A tyrosine in a loop, last in a cluster of tyrosines near the end of the chain, marks one edge of a largely helical site on the target, a VanZ-like domain-containing protein from unclassified Candidatus Omnitrophota.

Target sequence: MKKFLKYWAPLYLYAGIIFYISSIPEPLPQISIPYFDKFLHVIEYAVFGILAARAFKNSPLEVLRRNFKILAVLAAVAYGTSDELHQLFVSCRSYDTFDVIADLIGGTIGALYYGRYYPL

Starting minibinder, 65 residues: MRYLIQLIRLYIPFAALKAVIEEMEEDVKGNPKAREELRKDREIVETILRILETEIIEEIRKLSQ

The two are predicted to dock like this:
Amino acid sequence: MKKFLKYWAPLYLYAGIIFYISSIPEPLPQISIPYFDKFLHVIEYAVFGILAARAFKNSPLEVLRRNFKILAVLAAVAYGTSDELHQLFVSCRSYDTFDVIADLIGGTIGALYYGRYYPL
Amino acid sequence: MRYLIQLIRLYIPFAALKAVIEEMEEDVKGNPKAREELRKDREIVETILRILETEIIEEIRKLSQ
């Protein structure tokens, strides 16, 4: 049980923070740089990918530990897609396929970064 | 207010990243090369966090006037 709190609770907390921030309406972004939002998605989901890889690598199930990098990427894409679908219900927000692509890129970077130092 | 929210949105991932890198530094303490790489990464993240903290504090002051 202590391993769950150490490895999975931070992932769920981080996911909850992403959800909360994505629930805030943004009718006009203050920073209007064309790629800034995509940069945020890459960074946000790189950290998500790290936390997911960390959780899978320290899981009690061998199949999760053995496949932690790909599972982290899949989790990042799945969560990012669900978050984008959620944004259809938030005022002044819309689904953006390029956000999901940024989430994939971020999650991949994060999972590979973690995996560099935890090969097995 | 929107600027403040964007600053906080950027701060949170870097704060989480710092915490994880600190844990990784302890986990690889037997590998000096890996530990040094992670230390350098942590210092970059800390610098980014200090810049963001300064901007967030300043934005809060502006909004409280």

All structures and binding effects here were computed rather than measured, so they may be mistaken. Each step mutated the reference, meaning the best binder so far, and only mutations that improved on it were carried forward.

The first step, Arg2 to Phe in the binder's first helix, left predicted affinity about the same. Arginine had grazed the target's Pro27 and Leu28, while the ring lay against Glu26 and Pro27, apparently gaining little from that loop.

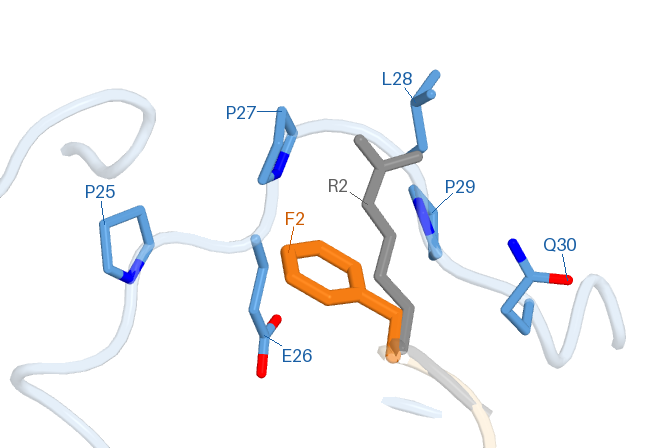
Arg2 to Phe near target Glu26, Pro27 and Leu28, with the old side chain gray, the new one orange and target residues blue. Dashes in these pictures mark polar contacts in a single prediction; the text goes by what most predictions agree on, which may be fewer bonds.

With Met24 to Tyr, further along that helix, predicted affinity fell. Methionine had nestled among the target's Tyr113, Tyr114, Tyr117 and Tyr118. Tyrosine hydrogen-bonded to the backbone of Tyr114 and Tyr117 but lost Tyr113, suggesting that a rigid ring fitted the cluster less well than a flexible chain.

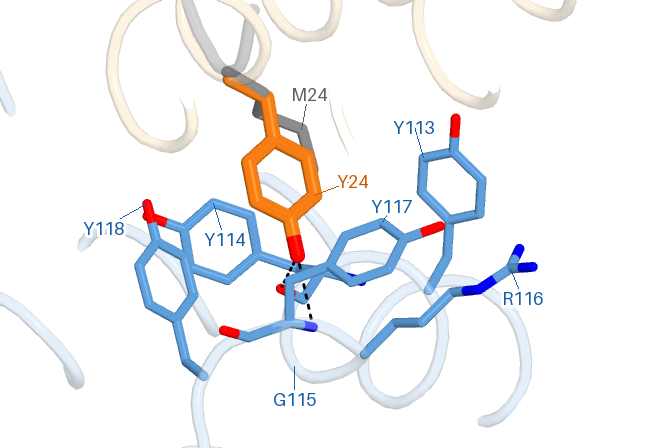
Met24 to Tyr among target Tyr113, Tyr114, Tyr117 and Tyr118.

Next door, Glu23 to Gln was predicted to diminish binding. Glutamine still touched the target's Arg54 but, being neutral, could not keep glutamate's salt bridge. That loss probably mattered, although binder Arg9 also lost its bridge to target Glu44.

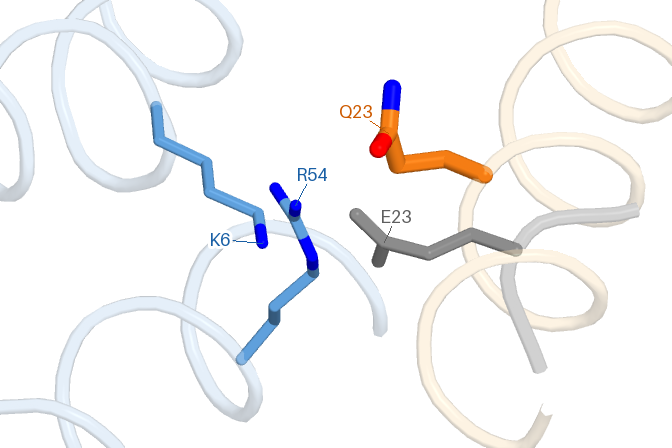
Glu23 to Gln with target Lys6 and Arg54.

Changing Met24 to Ser gave a design predicted to bind more weakly. Serine hydrogen-bonded to target Tyr118 but reached none of the other tyrosines. With both serine and tyrosine, new hydrogen bonds seemed a poor trade for methionine's broad nonpolar contact.

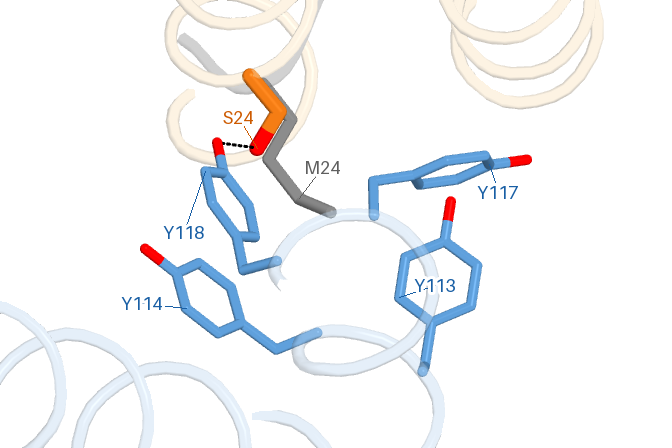
Met24 to Ser with target Tyr113, Tyr114, Tyr117 and Tyr118.

Asp27 to Val, late in the first helix, lowered predicted affinity. Valine stayed against target Tyr118, but its side chain could not accept the hydrogen bond that aspartate had made there, a likely reason for the drop.

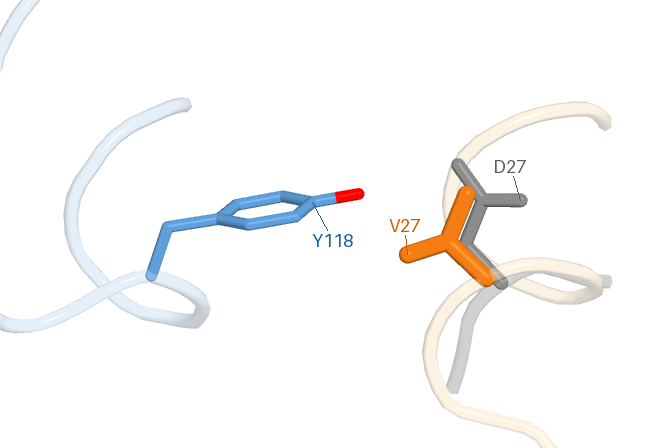
Asp27 to Val beside target Tyr118.

The next step paired Glu23 to Lys with Leu38 to Phe, and predicted affinity fell. Lysine broke the bridge to target Arg54 and brought a like charge near it. In the second helix, phenylalanine kept leucine's contacts with target Tyr113 and Tyr117. The charge reversal was the likelier culprit, though neither mutation was tried alone.

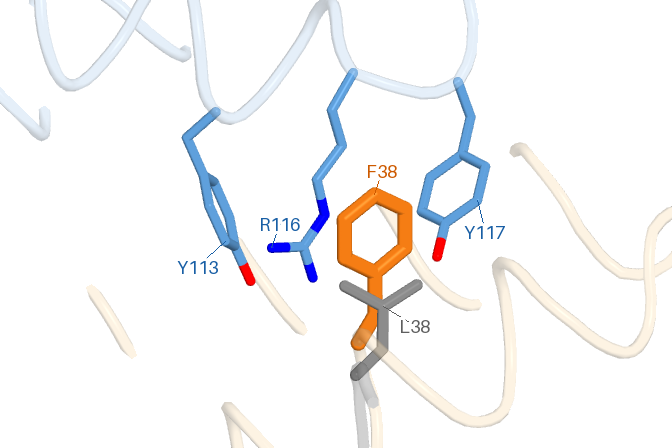
Leu38 to Phe with target Tyr113, Arg116 and Tyr117.

Together, Ile5 to Phe and Leu38 to Glu were predicted to diminish binding. Phenylalanine reached target Ile24, where isoleucine had lacked a stable partner. Glutamate hydrogen-bonded to target Tyr113 and paired with Arg116, but binder Glu37 lost its own bridge to that arginine. The new acid may have displaced an interaction rather than added one.

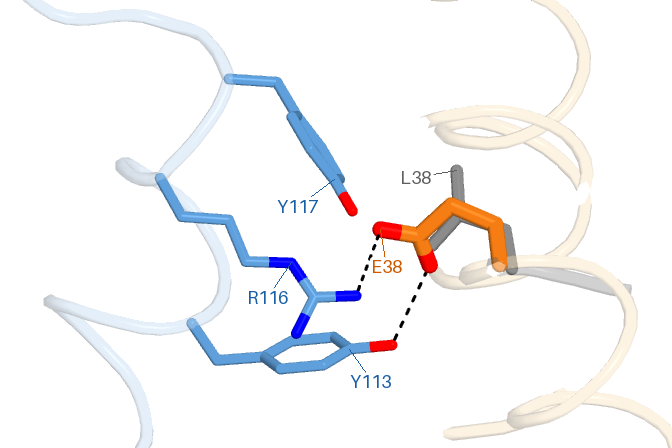
Leu38 to Glu with target Tyr113, Arg116 and Tyr117.

With Ile5 to Arg and Ala34 to Asp, predicted affinity rose, and this design became the reference. Arginine brushed the target's Ile24, Pro25 and Pro27, while aspartate, in the second helix, rested on target Tyr117 as alanine had. These modest changes did not explain the gain. Attraction to the target's Glu26 and Arg116, respectively, was plausible, but neither mutation could be credited alone.

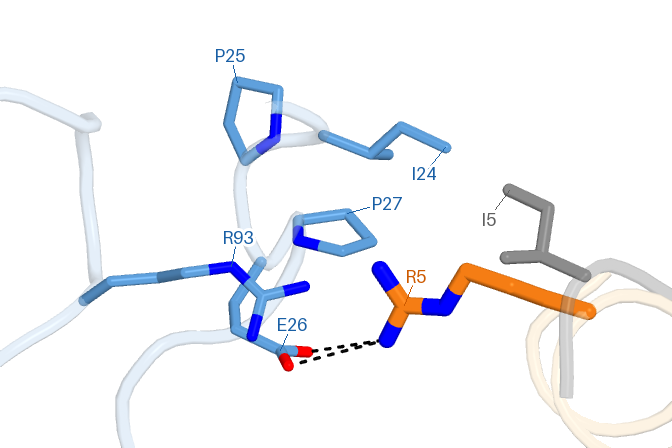
Ile5 to Arg near target Ile24, Pro25, Glu26 and Pro27.

Leu17 to Val, midway along the first helix, was predicted to weaken binding. Both side chains only skimmed target Val47 and Ile50, so their contacts offered no clear cause. Valine's lower preference for helices may have contributed.

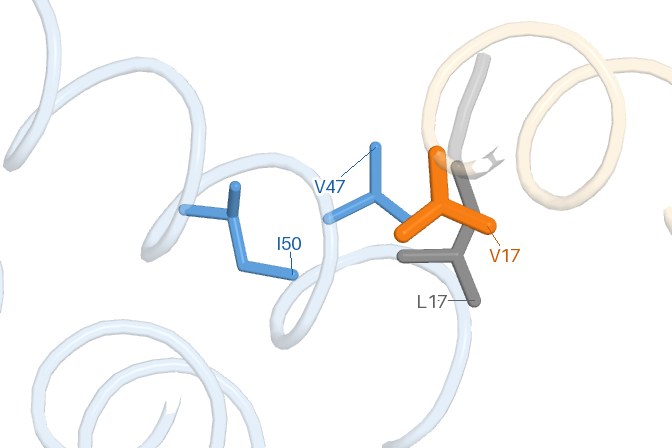
Leu17 to Val near target Val47 and Ile50.

When Val28 to Glu was tried, predicted affinity fell. Valine's faint contact with target Tyr117 disappeared, glutamate found no lasting partner, and binder Leu38 came away from target Tyr113. The charge perhaps disturbed packing around the tyrosines.

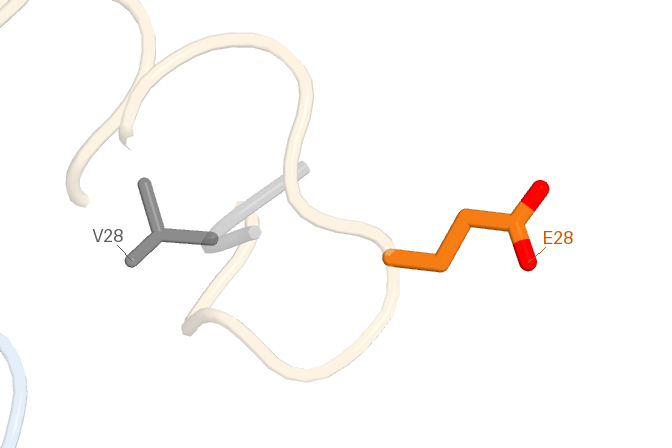
Val28 to Glu, with the old binder overlaid on the new pose and no target residue close enough to draw.

The Ile12 to Arg variant was predicted to bind more weakly. Arginine retained this first-helix position's contact with target Ile17 and added Ile21. Placing a charge against such oily side chains may have cost more than the extra contact returned.

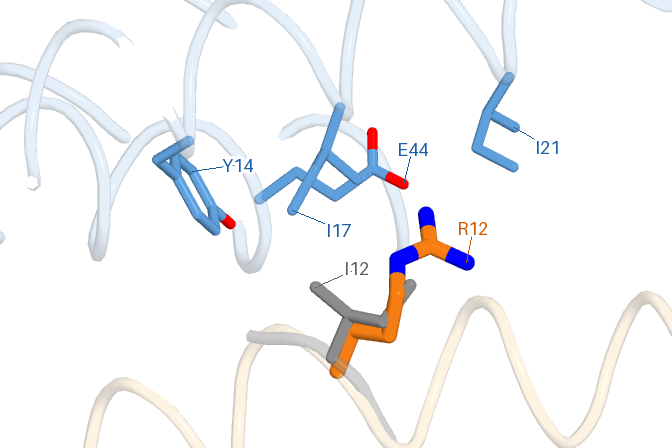
Ile12 to Arg with target Tyr14, Ile17, Ile21 and Glu44.

Gln6 to Val made little difference to predicted affinity and was not kept. Either side chain lay against target Phe36, so that contact appeared not to need glutamine's amide.

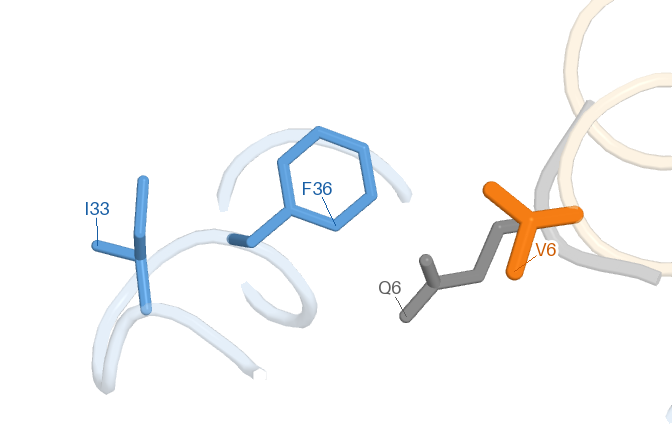
Gln6 to Val near target Ile33 and Phe36.

Pro13 to Ser was predicted to boost binding and entered the reference. Proline had pressed against the target's Ile43, Glu44 and Val47, whereas serine hydrogen-bonded to target Tyr14. Binder Arg2, Arg5 and Gln6 also engaged target Glu26, Ile24 and Leu40, respectively. Because proline strains a helix, its removal may have helped the first helix settle, beyond any benefit from the new bond.

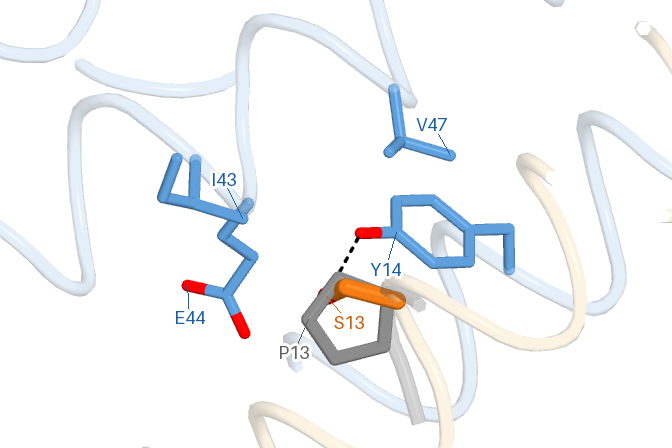
Pro13 to Ser with target Tyr14, Ile43, Glu44 and Val47.

Combining Arg2 to Trp with Asp41 to Tyr lowered predicted affinity. Tryptophan exchanged the salt bridge to target Glu26 for contact with Ile31 and Phe36. In the second helix, tyrosine still touched target Tyr113 but lacked aspartate's hydrogen bond. Either lost polar interaction could have been responsible.

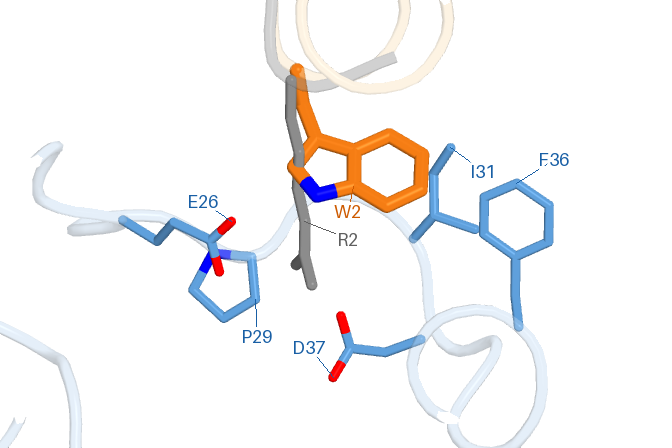
Arg2 to Trp with target Glu26, Ile31 and Phe36.

After Arg2 to Asn, predicted affinity was essentially unchanged, and the reference stood. Asparagine gave up the bridge to target Glu26 without replacing it. That bridge therefore looked dispensable, pointing to the bulky tryptophan or the Asp41 mutation as the previous step's problem.

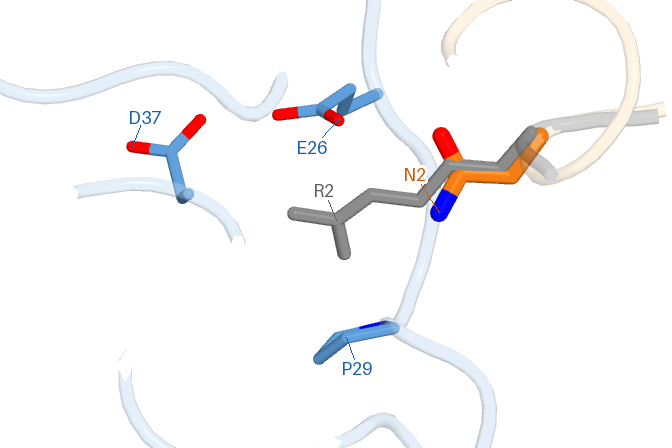
Arg2 to Asn near target Glu26, Pro29 and Asp37.

Glu43 to Lys, in the binder's second helix, had no clear effect on predicted binding and was dropped. Neither side chain held any contact with the target, which probably explained why reversing the charge was tolerated.

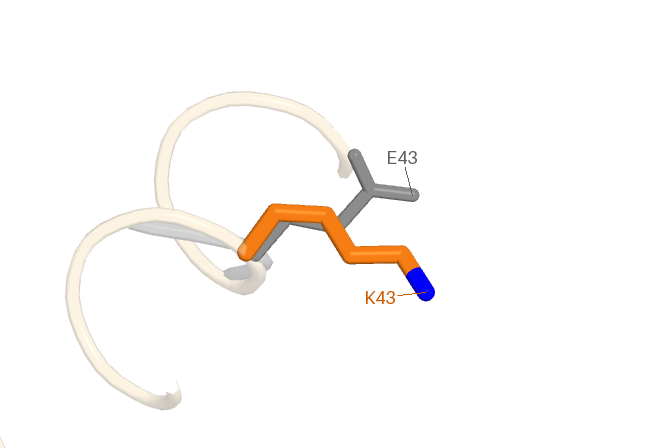
Glu43 to Lys, with no target residue near enough to show.

A design carrying Arg5 to Ile and Gln6 to Met was predicted to bind more weakly. Arginine had touched target Ile24 and bridged to Glu26, despite the nearby like charge of target Arg93, and isoleucine lost these contacts. Methionine preserved glutamine's packing with target Phe36 and Leu40, so suspicion fell mainly, though inconclusively, on removing the arginine.

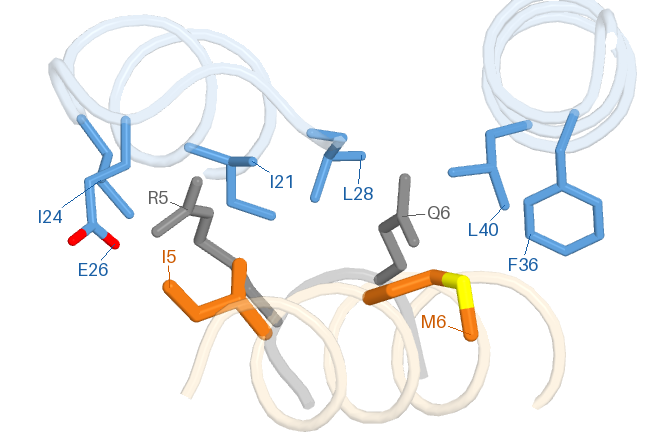
Arg5 to Ile and Gln6 to Met with target Ile24, Glu26, Phe36 and Leu40.

With Val20 to Leu in the first helix, predicted affinity rose, and the reference took on the mutation. Valine had reached only target Ile50, while leucine spanned Ile50 and Leu51. The longer side chain presumably buried more of this nonpolar patch.

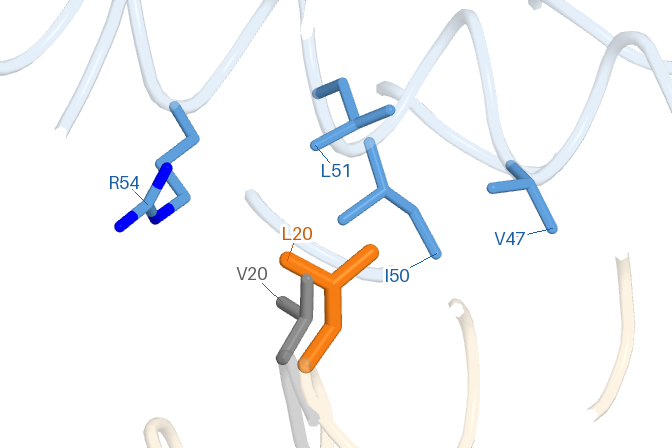
Val20 to Leu with target Val47, Ile50, Leu51 and Arg54.

Phe14 to Ile plus Leu17 to Phe left predicted affinity about level, and neither was retained. Isoleucine loosened the contact with target Ile43, while the new ring settled against target Ile50 and Tyr113, and binder Asp41 lost its packing on that tyrosine. Gains and losses may have cancelled.

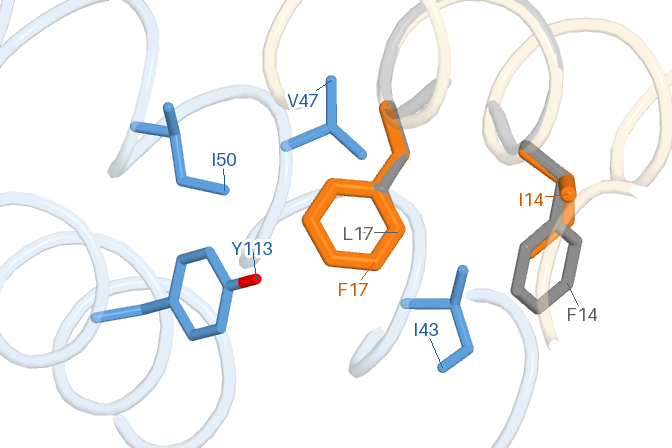
Phe14 to Ile and Leu17 to Phe with target Ile43, Val47, Ile50 and Tyr113.

The best design overall carried Ile5 to Arg, Pro13 to Ser, Val20 to Leu and Ala34 to Asp. It was predicted to bind far more tightly than the starting binder, with a confidently modelled interface.

Final sequence: MRYLRQLIRLYISFAALKALIEEMEEDVKGNPKDREELRKDREIVETILRILETEIIEEIRKLSQ

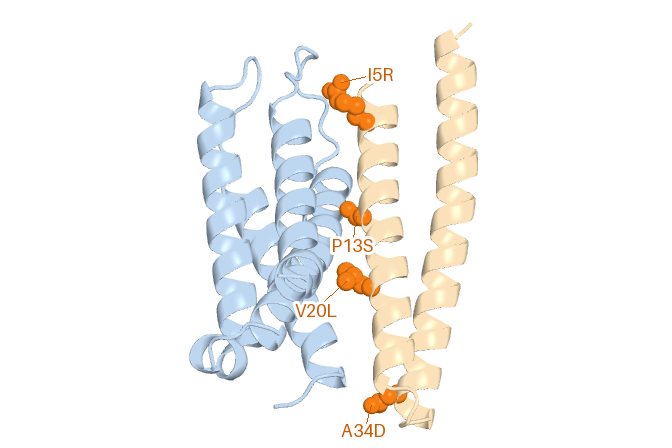
The final complex, with the target pale blue, the binder pale orange and side chains that differ from the start as orange spheres.

The predictions favored a first helix that covered the target's nonpolar surface with binder Leu10, Ile12, Phe14 and Leu20, and set flexible Met24 into the tyrosine cluster. At binder position 13, a small polar side chain able to reach target Tyr14 was preferred to proline.

Around this core, the favored design matched charges: binder Arg9 with target Asp37 and Glu44, binder Glu23 with target Arg54, and binder Asp34 and Glu37 with target Arg116. Binder Arg5 lay by the target's Ile24 loop, binder Asp27 and Asp41 hydrogen-bonded to target tyrosines, and binder Leu38 packed against that cluster.

The predictions argued against removing the acids at binder positions 23 and 27, putting serine or tyrosine at 24, shortening Leu17, or introducing charge at 12 or 28. Binder positions 2, 6 and 43 tolerated the single mutations tried.